Student: A loop tryptophan, with arginines nearby, marks this site on a Photobacterium tail fiber assembly protein.

The target is: MPPRRWQDGAWLIRKEKQPVTGWLKTDCSQSRQFDAAAEITDDYTPDKPATRFDIWTDSGWQTDEQAKFESEVRTINNLRRQQYAQIVDPLMNEARMQRMLGDDVGAEKNEFQAQQWYERIREEHPWPQAPEGVLPPTTA

The starting minibinder is: MDFENMSIKELLKILKENVSKPGSDYTLERVFIEMRKKKPSREQLKEIVEILKKAKDRSPFLKVIYEIYKKELNS

A model of the two together, with the target as the first chain:
Amino acid sequence: MPPRRWQDGAWLIRKEKQPVTGWLKTDCSQSRQFDAAAEITDDYTPDKPATRFDIWTDSGWQTDEQAKFESEVRTINNLRRQQYAQIVDPLMNEARMQRMLGDDVGAEKNEFQAQQWYERIREEHPWPQAPEGVLPPTTA
Amino acid sequence: MDFENMSIKELLKILKENVSKPGSDYTLERVFIEMRKKKPSREQLKEIVEILKKAKDRSPFLKVIYEIYKKELNS
């Protein structure tokens, strides 16, 4: 039953605020509070997107798998490149100096260490598995 | 794209097309993994080394890969 109060010899039905969230159909990152579900305008939906890459379709939210995959690859790539620059590049630079000084044995040891760190970095930050029909990223 | 079913010749084409592109590390890594499994011929190793020699200073990733293939070519 809705809550009631007595006023002027009659019962008044007090409309309770039941705040609900609506998400903008053209940009799922945009949301807004409405006083009630009936107040949600046609450009919003009460259906929560599953991911920030969701696009509104006739069937509701649908994830843009290409955009999601490209974003995940970019994140992993940035993490890997930071570690390559911090760990692998100094080992390779030292090996170059050792070869210039005639220490080929020491250079080979540092190159092997660089390769081991390269493999470890790849294992610690694996690429995401590409969803069916999604193309590899080829642009920056 | 199904890298596992590509020939070394197809993988070399993808290498050439992508080695100079920013953001290509995903594609290049898939290419190198499959090429190592398929064991390139000496002539193919020579071609790989020449491609990488021109690009190696772009990233520590390419420097490491270049050294791996250069060592294999000279072994």

How do they meet?

Tutor: The binder's helix 2 lies against the target's Trp127, Arg80 and Arg122, and its helix 4 against the target's Tyr84, Met92 and Tyr118. All structures, and every verdict on binding, are computed rather than measured. Each candidate is made from the current lead, the best design so far.

Student: What does Lys63Arg do to binding?

Tutor: It is predicted to impair it. This helix 4 position gains contacts with the target's Met92 and Asn93, but loses its salt bridge to Asp89 and nears the like-charged Arg96.

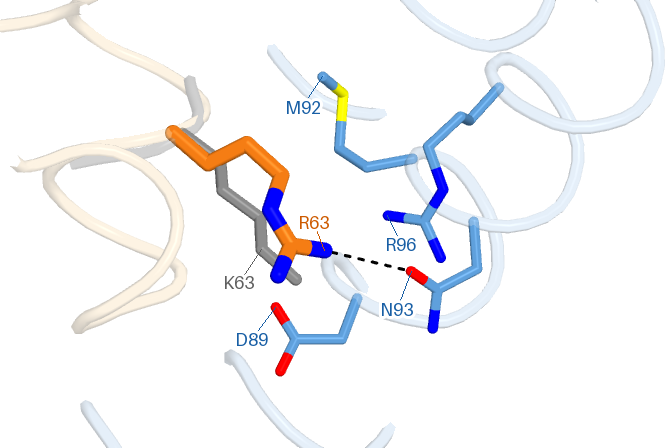
Lys63Arg, old side chain gray and new orange, with target Asp89, Met92, Asn93 and Arg96 in blue. The close-ups each come from a single predicted structure, whose polar contacts are dashed; a bond that most other predictions lack is treated as absent in the text.

Student: Does Ile33Thr favour binding or disfavour it?

Tutor: It favours predicted binding and is carried forward. On helix 2, isoleucine only grazes the target's Arg122, whereas threonine's hydroxyl can accept a hydrogen bond from it. The binder's Arg36 also gains a salt bridge to target Glu119.

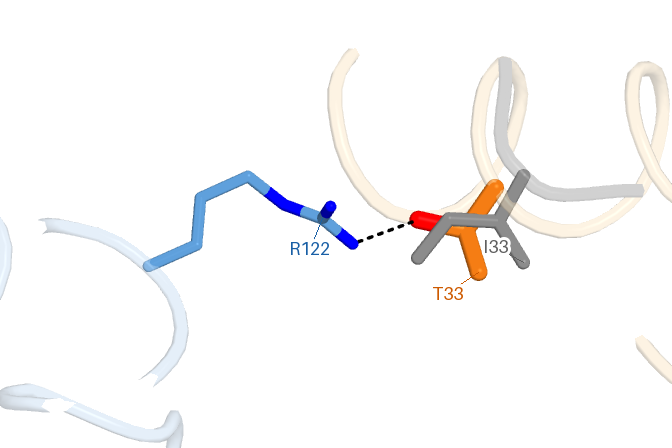
Ile33Thr beside target Arg122.

Student: How would you characterise Glu67Asp?

Tutor: Impaired binding, as modelled. The shorter acid on helix 4 escapes the target's like-charged Glu111 but finds no steady partner. The binder shifts, and its Thr33 loses the hydrogen bond to target Arg122.

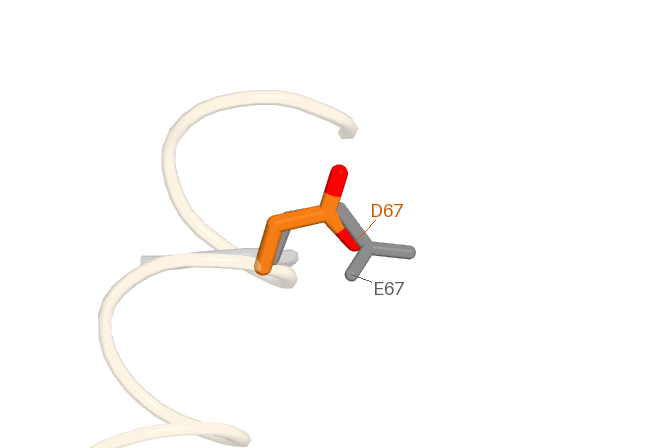
Glu67Asp, with the old binder laid onto the new pose.

Student: True or false: Glu29Asp binds less well than the current lead.

Tutor: False; predicted binding improves, and the swap stays. Both acids reach from helix 2 to pair with the target's Arg80 and Arg122 and hydrogen-bond to Trp127. The shorter one may let the binder sit closer, since its Ile68 now meets target Tyr118.

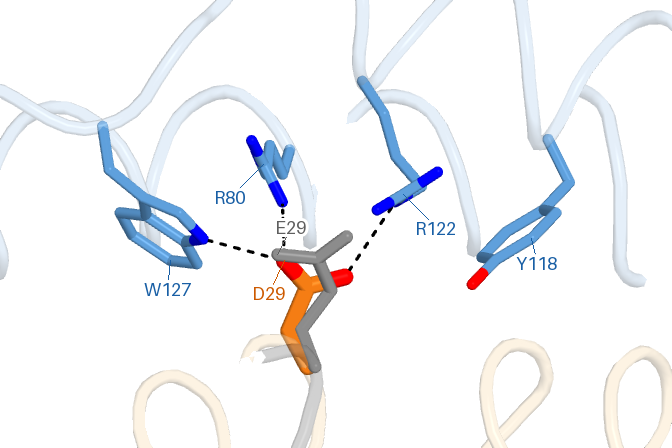
Glu29Asp among target Arg80, Tyr118, Arg122 and Trp127.

Student: Explain what Lys63Arg + Glu67Tyr does.

Tutor: It leaves computed binding about unchanged, so neither swap is kept. Arg63 retains the bridge to target Asp89 but approaches Arg96. Tyr67 hydrogen-bonds to the target's Glu108 and rests against Glu111, Phe112 and Gln115. A gain and a cost may cancel.

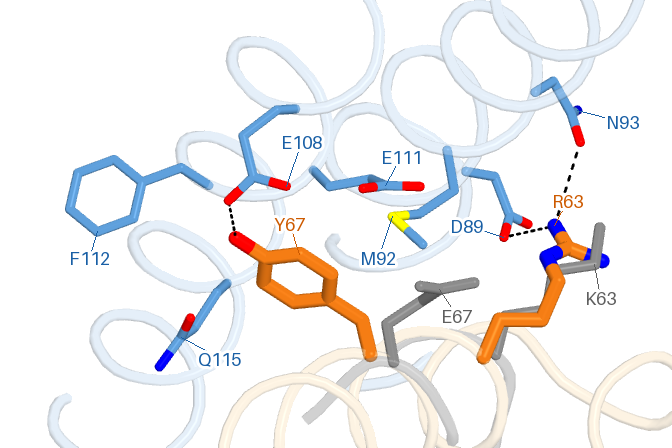
Lys63Arg + Glu67Tyr with target Asp89, Asn93, Glu108 and Phe112.

Student: Is Asp29Gln favourable or unfavourable?

Tutor: Strongly unfavourable in the prediction, with no reliable placement of the binder. A neutral amide cannot replace aspartate's salt bridges to the target's arginines, which is the likely cause.

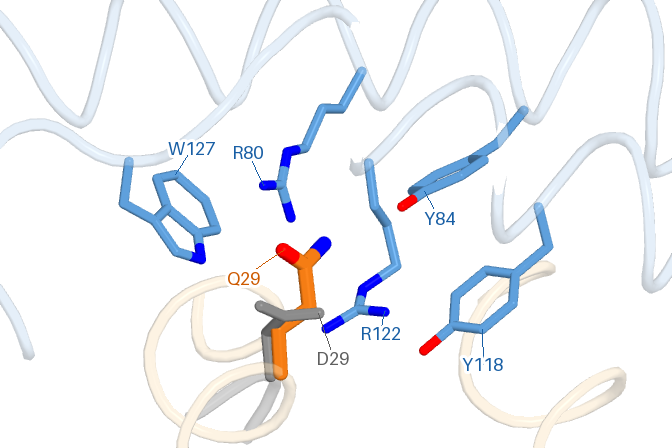
Asp29Gln laid onto the earlier pose, near target Arg80, Arg122 and Trp127.

Student: Characterise the outcome of Phe61Asn + Ile68Val.

Tutor: Essentially unchanged predicted binding. On helix 4, Asn61 still touches the target's Tyr84 and Tyr118, while Val68 keeps target Gln115 but loses Tyr118. The ring at 61 seems dispensable.

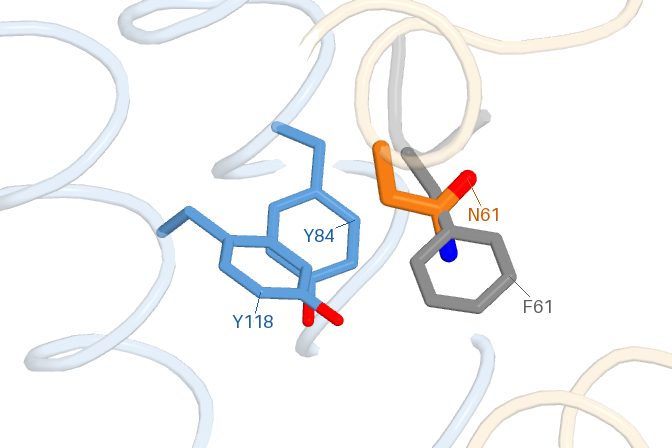
Phe61Asn with target Tyr84 and Tyr118.

Student: True or false: Arg30Phe weakens binding.

Tutor: False; it is expected to bind about as well. Arginine on helix 2 hardly reaches the target's Trp127, and phenylalanine settles against it, but the binder's Met1 and Phe3 leave target Pro136. The current lead stands.

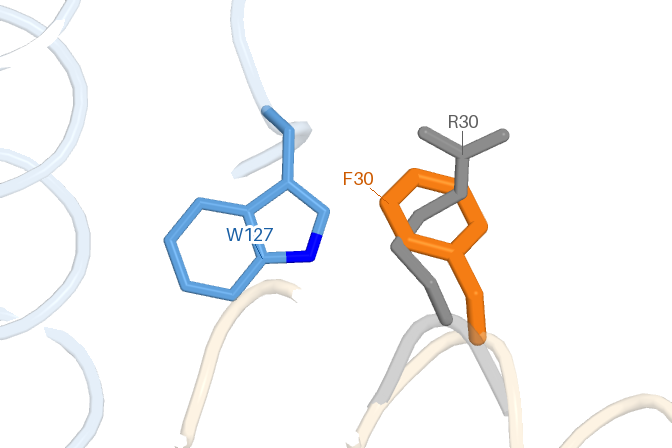
Arg30Phe beside target Trp127.

Student: What does Asp29Trp do?

Tutor: It sharply impairs predicted binding, leaving the binder's position uncertain. A bulky, uncharged ring presumably suits the target's Arg80 and Arg122 far less than a small acid.

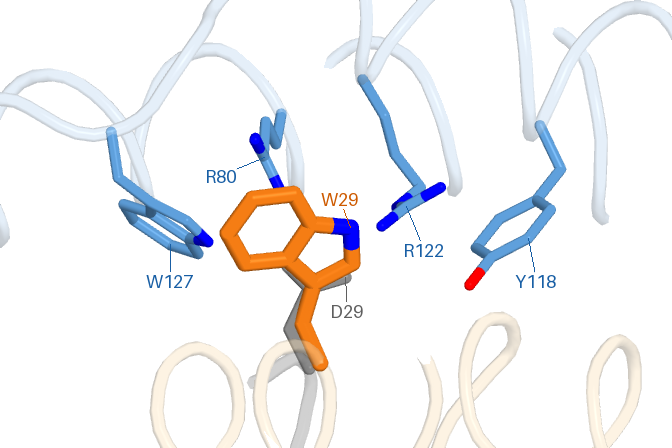
Asp29Trp laid onto the earlier pose, near target Arg80, Arg122 and Trp127.

Student: Does Asp25Gly + Ile68Tyr help or hinder?

Tutor: It hinders modelled binding. Glycine on helix 2 gives up a hydrogen bond to target Asn77 and a salt bridge to Arg81. Tyr68 only brushes target Gln115, where isoleucine lies against both Gln115 and Tyr118. Either swap could be responsible.

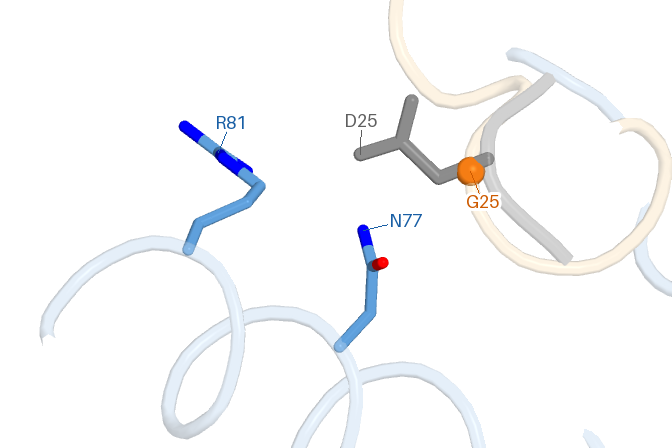
Asp25Gly with target Asn77 and Arg81.

Student: How does Asp29Ser fare?

Tutor: Predicted binding is far weaker, and no dependable arrangement emerges. Serine is small and can hydrogen-bond, so the missing charge opposite the target's arginines looks like the problem.

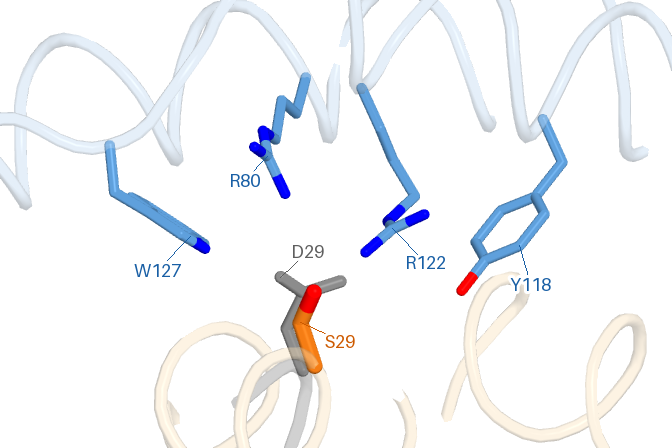
Asp29Ser laid onto the earlier pose, near target Arg80, Arg122 and Trp127.

Student: True or false: Phe61Met + Glu67Tyr falls short of the current lead.

Tutor: False; it is predicted to bind better and becomes the current lead. Met61 keeps the target's Tyr84 but releases Tyr118. Tyr67 removes an acid from beside target Glu111, hydrogen-bonds to Glu108 and lies along Phe112 and Gln115. The binder's Val64 also gains target Ala114. Neither swap appears alone, so the credit belongs to the pair.

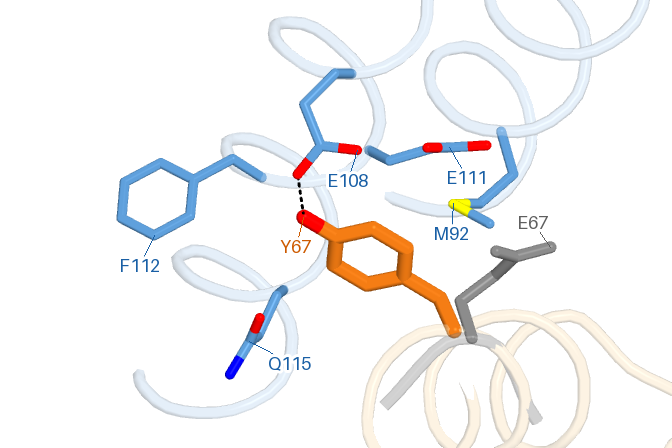
Glu67Tyr with target Met92, Glu108, Glu111, Phe112 and Gln115.

Student: Explain the effect of Asp25Glu.

Tutor: Computed binding stays about level, so aspartate remains. Glutamate keeps the hydrogen bond to target Asn77 and makes a salt bridge to Arg81, which the current lead now lacks, but loses a backbone hydrogen bond to target Ala140.

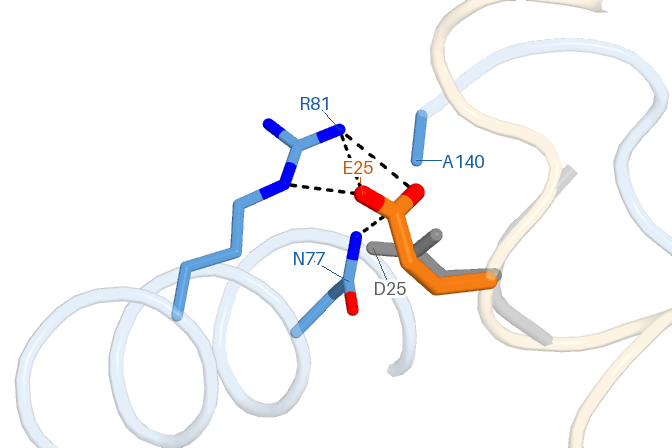
Asp25Glu with target Asn77, Arg81 and Ala140.

Student: Does Tyr67His favour binding or disfavour it?

Tutor: Neither, the prediction suggests. Histidine touches only the target's Glu111, giving up Glu108, Phe112 and Gln115. Those tyrosine contacts apparently matter less than their extent implies.

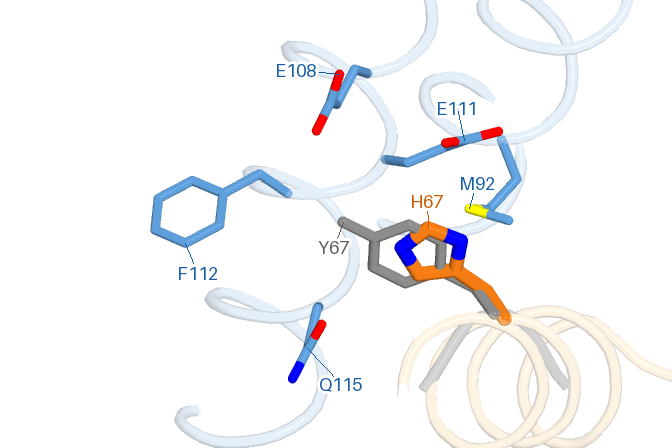
Tyr67His with target Glu108, Glu111, Phe112 and Gln115.

Student: Characterise Asp29Trp + Pro60Arg.

Tutor: Greatly impaired predicted binding, in a different pose. Trp29 lies away from the arginines, against the target's Gln66, Phe69 and Val134. On helix 4, proline's contacts with target Tyr84 and Asp89 vanish, and Arg60 scarcely reaches the target. Asp29Trp is very damaging alone, so the arginine's share is unclear.

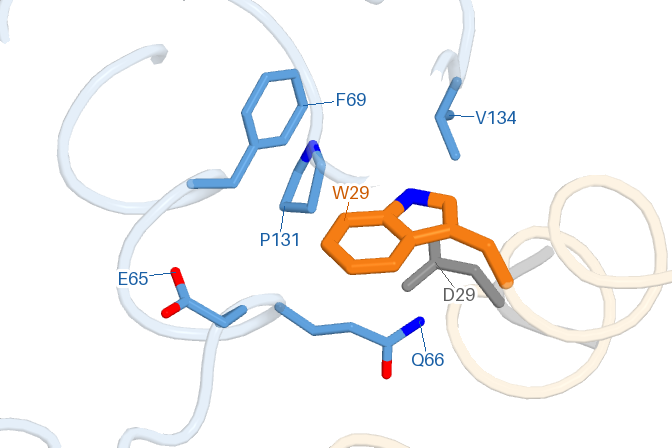
Asp29Trp, with the old binder laid onto the new pose, near target Gln66, Phe69 and Val134.

Student: True or false: with Tyr67Leu, the binder no longer holds as well.

Tutor: False; modelled binding is much the same, and tyrosine stays. Leucine loses the hydrogen bond to target Glu108 and leans on Met92 and Glu111. Avoiding an acid here may matter more than having a ring.

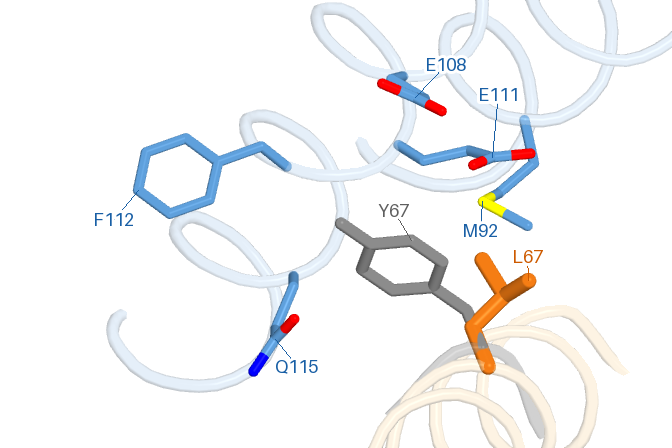
Tyr67Leu with target Met92, Glu108 and Glu111.

Student: What does Val64Arg do to binding?

Tutor: It is expected to weaken it. Valine on helix 4 nestles among the target's Met92, Ala114, Gln115 and Tyr118. Arginine hydrogen-bonds to Gln115 but loses Met92 and Ala114, probably being too long and polar for that niche.

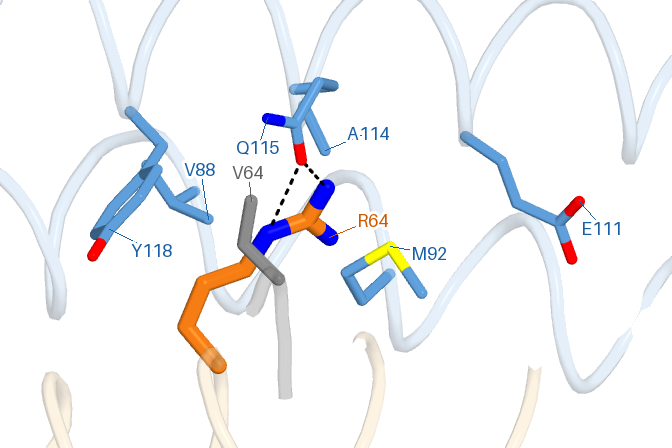
Val64Arg among target Met92, Ala114, Gln115 and Tyr118.

Student: Does Lys63Ala help or hurt?

Tutor: Neither, by prediction, so lysine stays. Alanine keeps the target's Met92 but drops the Asp89 salt bridge and Asn93 hydrogen bond. The bridge therefore seems optional, and its loss alone is unlikely to explain the Lys63Arg result.

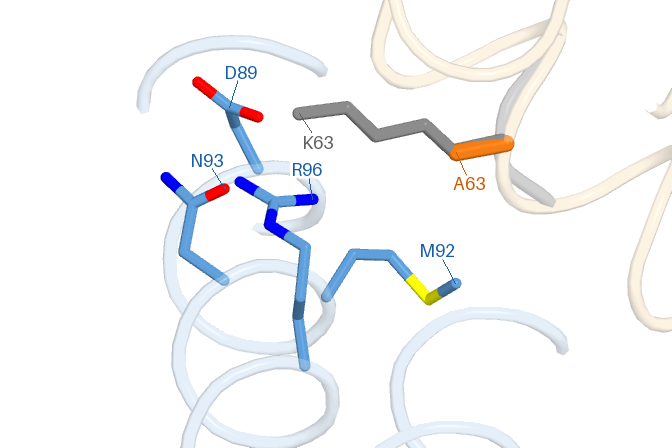
Lys63Ala with target Asp89, Met92, Asn93 and Arg96.

Student: What is the outcome of Asp29Ala + Tyr67Glu?

Tutor: Far poorer predicted binding, with no trustworthy docking. Alanine cannot pair with the target's arginines, and glutamate returns an acid to the position facing target Glu111. Both plausibly hurt, but their effects cannot be separated.

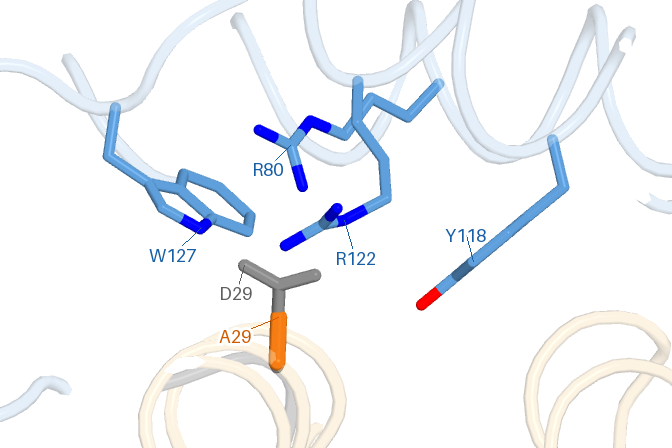
Asp29Ala laid onto the earlier pose, near target Arg80, Arg122 and Trp127.

Student: Which design is best overall?

Tutor: The one carrying Glu29Asp + Ile33Thr + Phe61Met + Glu67Tyr. It is predicted to bind far better than the start, with a confidently modelled interface.

Its sequence is: MDFENMSIKELLKILKENVSKPGSDYTLDRVFTEMRKKKPSREQLKEIVEILKKAKDRSPMLKVIYYIYKKELNS

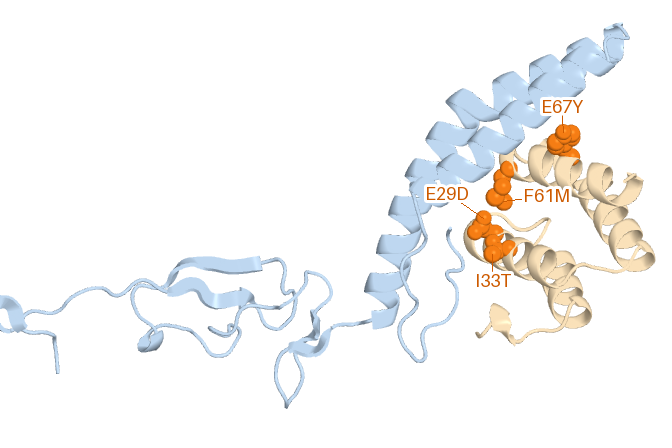
The final complex, target pale blue and binder pale orange, with side chains that differ from the start as orange spheres.

Student: So what does this target want from a binder?

Tutor: Above all, the predictions favour an acid at binder position 29, preferably aspartate, facing the target's Arg80, Arg122 and Trp127. Nearby, they favour threonine at 33 for its hydrogen bond and accept either acid at 25. The binder's Tyr26 lies against target Phe69, Val73 and Trp127, though no swap tests it.

On helix 4, they favour a compact nonpolar residue at 64 and apparently an uncharged one at 67, where tyrosine, histidine and leucine serve similarly. Positions 61 and 63 look more forgiving. They argue against arginine at 64, arginine at 63 on its own, aspartate at 67 and, most strongly, removing the charge at 29.